User: The target is a bacterial DUF1850 domain-containing protein: MTMPTRIHRFGLALLCLAVMGGQAIAGQVEIVHTQFISRGGTWQVYTTLRHGDTGWEHYADAWRVVTETGDVLGTRTLFHPHVDEQPFTRFQGGIMIPADTHIVYVEAHDKEHGWSPQRVQVDLRQAKGERFTVQRKE

The starting design is a 65-residue minibinder: DEEFREFLKEQLPKMLQQFPENYRYFQEFKKQGDDDDDEYVLKQMKKQFRLDLNDMLEVLDELFQ

Predicted structure:
């Protein structure tokens, strides 16, 4: 003979899950900013990432520059977890971008979730955008 | 343990390839640098090399403990 108060607690749990479900982005890498600096069609790229690195089992382990058609122009391997250093910036030089390519994307990878759906569209014709800057040197 | 060390042994060649590629680019960039903006960029590259060297040392410490 136990009266179930389960219904009240069940209703509260559903409301909490709905609120939390709308906010959860499960440990994927955020690209905070990316800076492109060129000389003569060859680029160096500085990408700033934020990720809840916990150790060697789960950390941001790469970022890359890709074209609109998905061709990979360069990949930066991140050598070590950055549990305490967040956000952090690492660069890659010597990236070749054809002169007639105006749009590229920066994408980031973590060891558990793979390539993050959040990416930064970089318009190389603009000096800056929301999450990017572009500097051309002659 | 052995699985972790095997993972690091697979990652180490990537570090040993990528670091010299960036250094070669830095040398070429420095040869052509001739203004104040170039000096700032070169300073940022040097900072990045120090960070990469520290990361590589951490990996080696894990591998050889």
């Amino acid at each position: 003979m136990t009266m179930p108060t389960r219904i009240h607690r069940f209703g509260l749990a559903l409301l909490c899950l709905a609120v939390m479900g709308g906010q959860a982005i499960a440990g994927q890498v955020e690209i905070v900013h990316t800076q492109f600096i060129s000389r003569g069609g060859t680029w160096q790229v500085y990408t700033t990432l934020r990720h809840g690195d916990t150790g060697w089992e789960h950390y941001a382990d790469a970022w890359r520059v890709v074209t609109e058609t998905g061709d990979v122009l360069g990949t930066r391997t991140l050598f070590h977890p950055h549990v305490d250093e967040q956000p952090f910036t690492r660069f890659q030089g010597g990236i070749m971008i054809p002169a007639d390519t105006h749009i590229v994307y920066v994408e980031a990878h973590d060891k558990e979730h793979g390539w993050s759906p959040q990416r930064v569209q970089v318009d190389l014709r603009q000096a800056k955008g929301e999450r990017f800057t572009v500097q051309r040197k002659e | 343990d052995e699985e972790f060390r095997e993972f690091l042994k697979e990652q180490l060649p990537k570090m040993l390839q990528q670091f010299p590629e960036n250094y070669r680019y830095f040398q070429e960039f420095k040869k052509q640098g001739d203004d104040d903006d170039d000096e700032y960029v070169l300073k940022q590259m040097k900072k990045q090399f120090r960070l990469d060297l520290n990361d590589m040392l951490e990996v080696l410490d894990e591998l050889f403990q």

Where do they meet?

Expert: Binder helices 1 and 2 lie across the target's strands and neighbouring loops, meeting its aromatic W56, Y46, F79 and F91 and its positively charged R39, R76, R90 and K137. All structures and binding outcomes here are a model's predictions, not measurements.

User: What does E58V do?

Expert: It scores about level with the start, which remains the working design. Glutamate and valine both rest against target H80 from helix 2, so the charge seems dispensable. Nearby, binder D55 switches its hydrogen bond from target H82 to H80, and binder D52 loses touch with target F79 and R90.

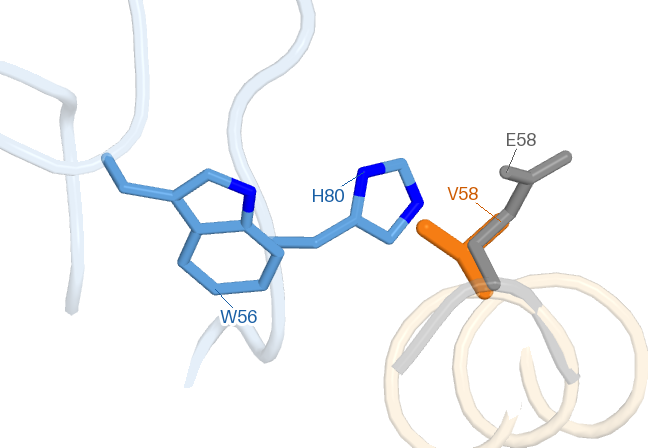
E58V beside target W56 and H80, with the old side chain gray, the new one orange and target residues blue. Only one of the repeated predictions is pictured each time, with dashes for its possible hydrogen bonds; the description keeps to bonds found in a majority of the models.

User: And Q32W/Q48E?

Expert: Predicted affinity is far lower. Binder Q32 originally touches target R39, while binder Q48 lies against target Y46, R90 and F91 and hydrogen-bonds to the T89 and F91 backbone. The variant has no reliable placement. Glutamate lacks glutamine's hydrogen-bond donor, which may matter, but either mutation could be responsible.

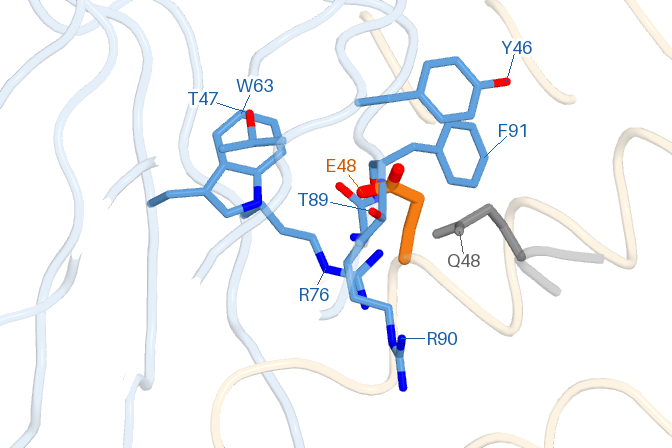
Q48E overlaid on the earlier pose, near target Y46, T89, R90 and F91.

User: How does D55S fare?

Expert: It brings a large predicted loss. The helix 2 aspartate touches target F79 and H80, hydrogen-bonds to H82 and forms a salt bridge with R90. Serine keeps only the H80 contact, suggesting that this arginine-bearing patch favors a carboxylate.

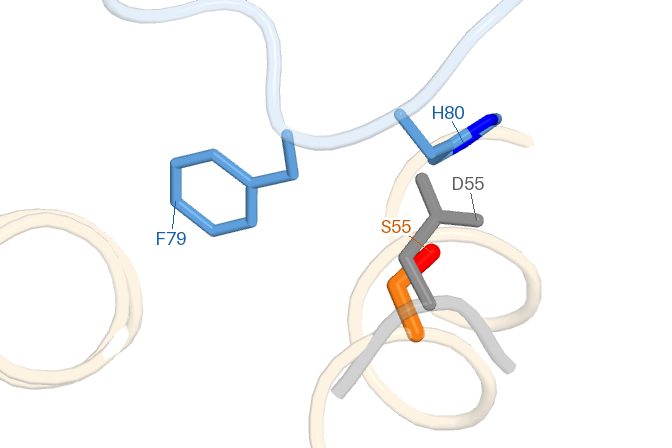
D55S near target F79 and H80, with the old binder overlaid on the new pose.

User: What about N22Y/V59W?

Expert: The pair scores far below the working design. Binder N22 normally sits against target F91 and Q92, hydrogen-bonding to Q92 and the G93 backbone, while binder V59 touches target W56. Larger rings may crowd either site, but the model cannot place the variant with confidence.

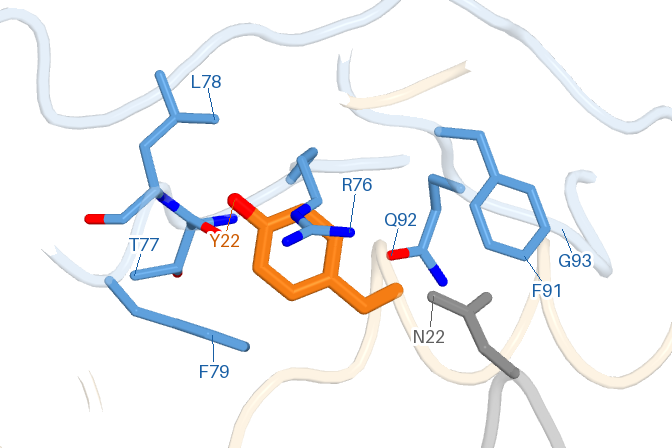
N22Y superimposed on the earlier pose, near target F91, Q92 and G93.

User: And N22D alone?

Expert: It is predicted to impair binding severely, leaving no dependable pose. Aspartate is about the size of asparagine but adds a charge and removes the amide donor. The hydrogen bonds to target Q92 and G93 therefore probably need more than a matching shape.

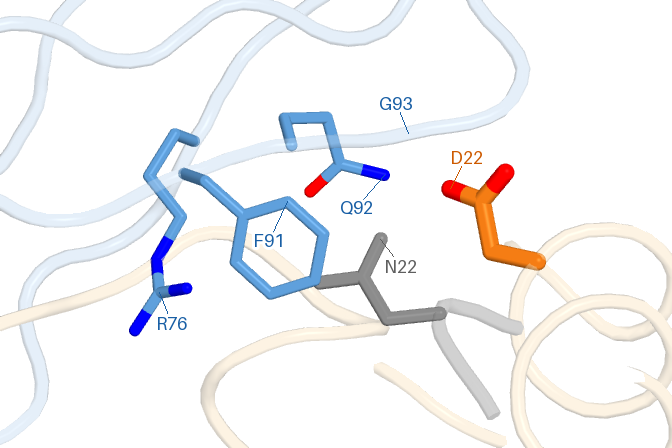
N22D laid onto the earlier pose, beside target R76, F91, Q92 and G93.

User: What happens with M45I?

Expert: Predicted affinity falls sharply. Methionine reaches from helix 2 to the ring of target F91, whereas the variant's contacts are uncertain. Isoleucine is also hydrophobic, so its shorter, branched shape may be the difficulty.

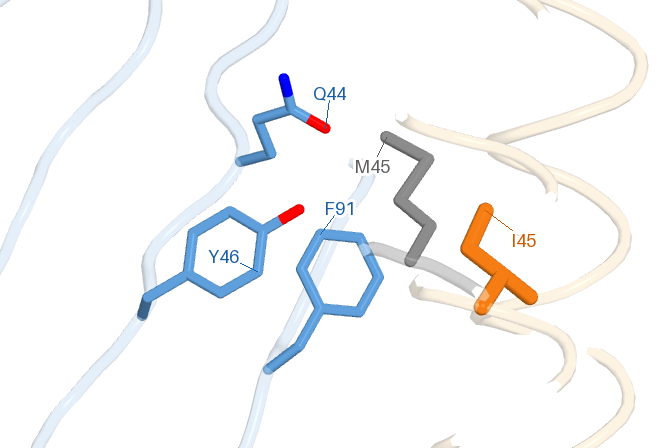
M45I near target Q44, Y46 and F91.

User: How about Y25A/M56F?

Expert: This variant scores far lower and finds no convincing arrangement. Binder Y25 ordinarily covers target T42, Q44, G93 and G94, hydrogen-bonding to that glutamine, and binder M56 meets target F79. Alanine removes a broad surface and phenylalanine adds rigid bulk, but their effects cannot be separated.

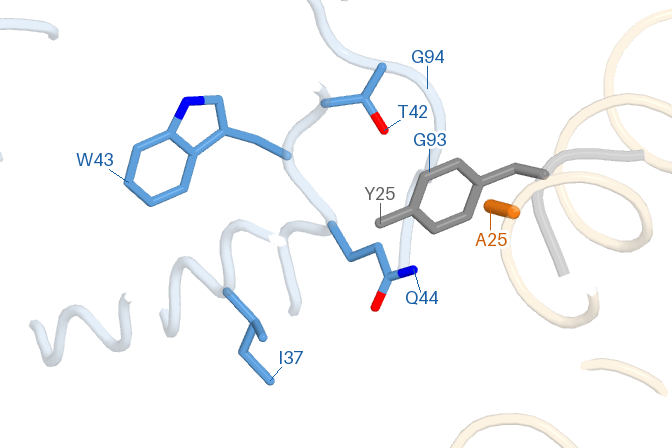
Y25A beside target T42, Q44, G93 and G94.

User: What does M45E do?

Expert: It causes a large predicted loss. The side chain trades packing against target F91 for a salt bridge with target R39. Binder Y25 and F29 lose their hydrogen bonds to target Q44 and R39, and target K137 pairs with binder D37 instead of D38. New charge pairs apparently cannot replace the original fit.

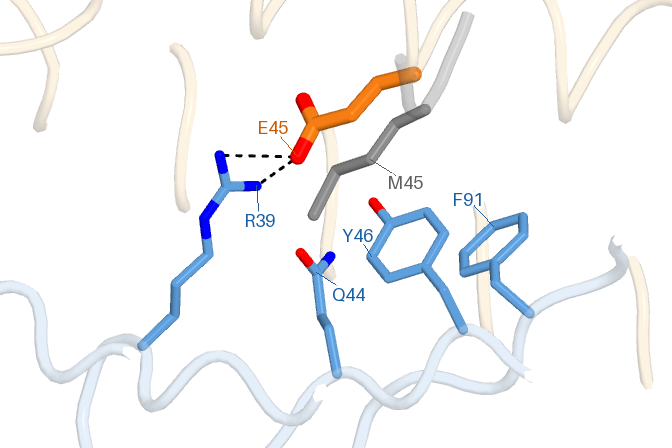
M45E among target R39, Q44, Y46 and F91.

User: And L51E/D52I?

Expert: Predicted affinity is much lower, and the bound arrangement is unresolved. In the working design, binder L51 leans on target R90, while binder D52 pairs with target R76 and R90 and touches F79. Moving the acid along helix 2 may misalign it with those arginines, though neither mutation is isolated.

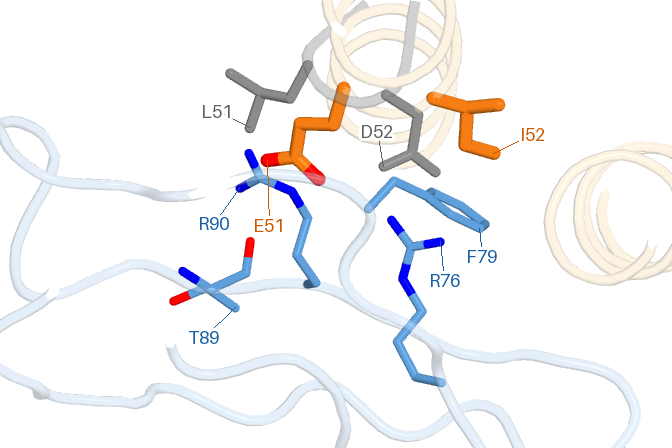
L51E/D52I near target R76, F79, T89 and R90.

User: What about Y25W?

Expert: It scores far below the working design, without a trustworthy pose. Tryptophan is aromatic but bulkier, and lacks tyrosine's hydroxyl for bonding to target Q44. The surface around target G93 and G94 may suit tyrosine specifically.

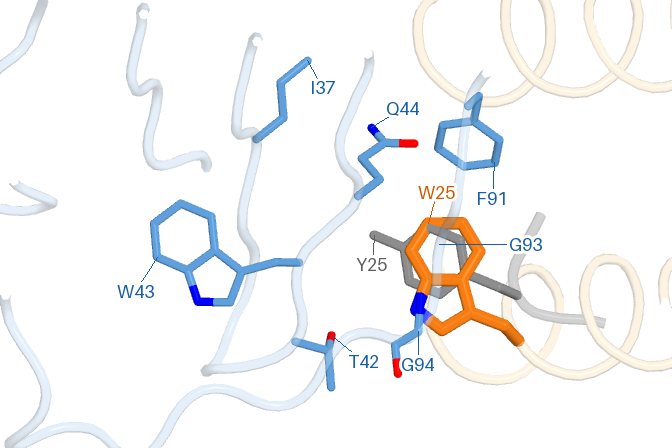
Y25W near target T42, Q44, G93 and G94.

User: How does M15Q fare?

Expert: It gives a predicted gain and becomes the working design. Glutamine keeps methionine's contact from helix 1 to target F79, while binder D55 loses its hydrogen bond to target H82. A polar tip may suit this spot, but the contacts do not explain the gain.

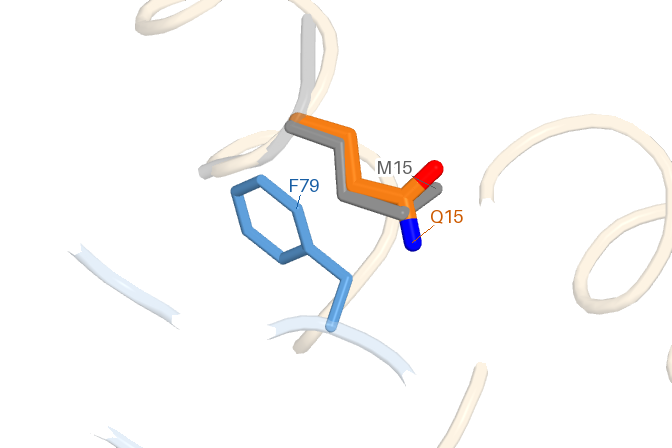
M15Q beside target F79.

User: What does adding Q44M/E58V do?

Expert: Predicted affinity is higher, so both join M15Q in the working design. Binder positions 44 and 58 still touch target Y46 and H80 respectively, now with nonpolar side chains that plausibly suit those rings. Binder Q11 gains a hydrogen bond to the target F79 backbone, and binder D55 gains one to target H80. Binder V59 shifts from target W56 to F79, and binder D52 loses its salt bridge with target R90. The earlier neutral result for E58V points toward Q44M, but the combination could matter.

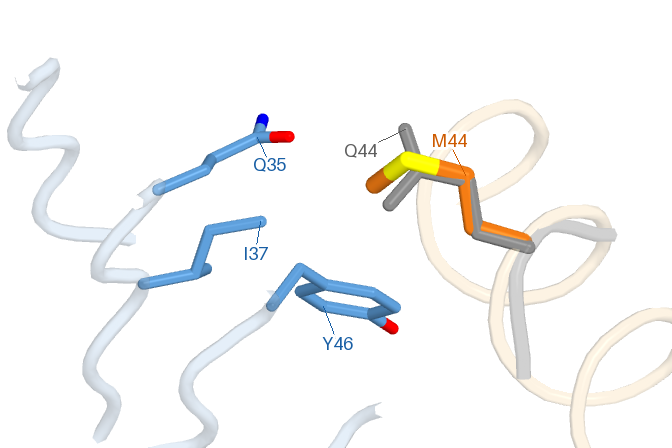
Q44M near target Q35, I37 and Y46.

User: And N22L on that design?

Expert: The predicted loss is large, with no settled placement. Leucine's side chain cannot hydrogen-bond to target Q92 or G93. As with aspartate and tyrosine, the result fits a need for asparagine's amide.

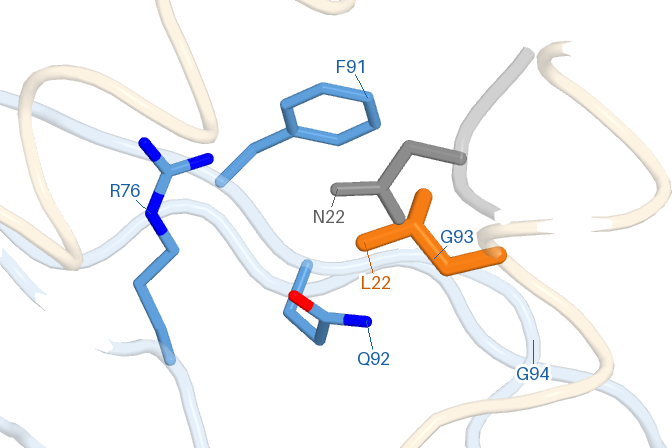
N22L overlaid on the earlier pose, near target F91, Q92 and G93.

User: What happens with K31A?

Expert: It scores far below the working design and cannot be placed reliably. This helix 1 lysine has no persistent contact with the target, so the interface offers no explanation.

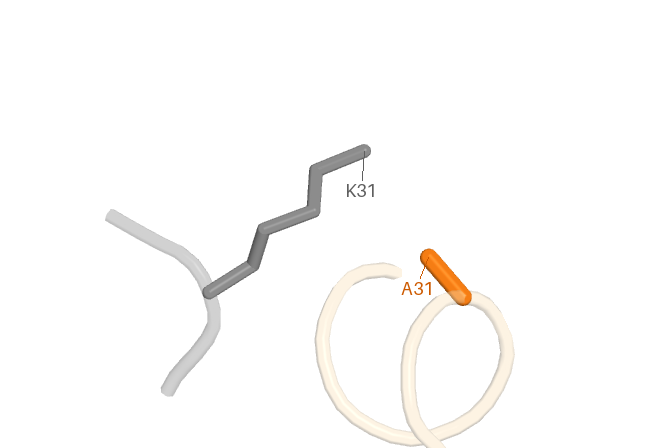
K31A laid onto the earlier pose, with no target residue close enough to draw.

User: How about D37E?

Expert: It is predicted to impair binding greatly, leaving the pose uncertain. Binder D37, in helix 2, hydrogen-bonds through its backbone to target K137. Glutamate has the same backbone and charge, so that contact does not readily account for the loss.

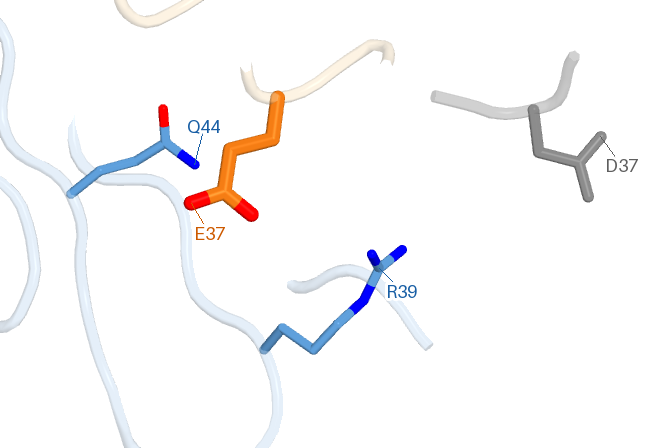
D37E superimposed on the earlier pose, near target R39 and Q44.

User: And F49L/E62K?

Expert: Predicted affinity is essentially unchanged, and the working design stays as it is. Leucine preserves the contact with target F91 and lysine the one with target W56, although binder Q11 loses its bond to the target F79 backbone. Both helix 2 positions seem to allow some variation.

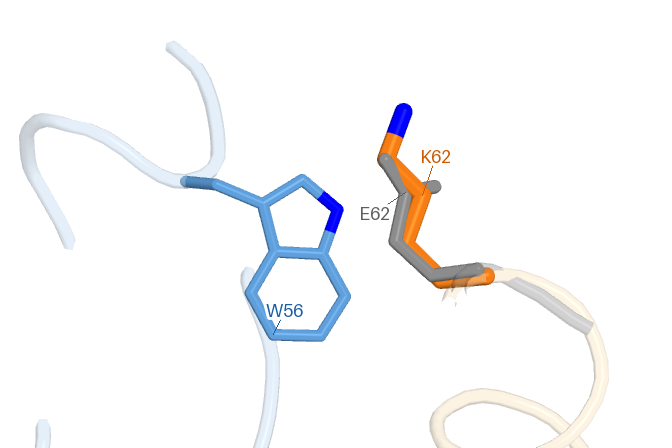
E62K beside target W56.

User: Which design comes out best?

Expert: M15Q/Q44M/E58V, which scores above the start and has a confidently predicted interface: DEEFREFLKEQLPKQLQQFPENYRYFQEFKKQGDDDDDEYVLKMMKKQFRLDLNDMLVVLDELFQ

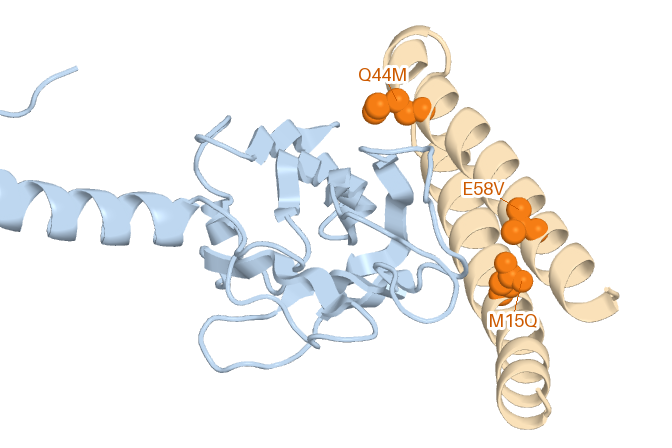
The whole complex, with the target pale blue, the binder pale orange and the M15Q/Q44M/E58V side chains as orange spheres.

User: What does this target want from a binder?

Expert: Along the strands, the predictions favor closely fitted side chains: binder N22's amide at target Q92 and G93, binder Y25's ring and hydroxyl at target Q44, and flexible, hydrophobic binder M45 at target F91. They also favor an acid at binder 55, facing target R76 and R90. Binder Q48's amide and D52's charge may matter too, though that evidence comes from paired mutations.

Glutamine is preferred at binder 15, beside target F79, as is the nonpolar pair of binder M44 and V58 against target Y46 and H80.

The predictions argue against losing the amide at binder 22, enlarging 25, putting a branched or acidic residue at 45, or shortening 55 to serine. They also favor keeping binder K31 and D37, despite their sparse contacts.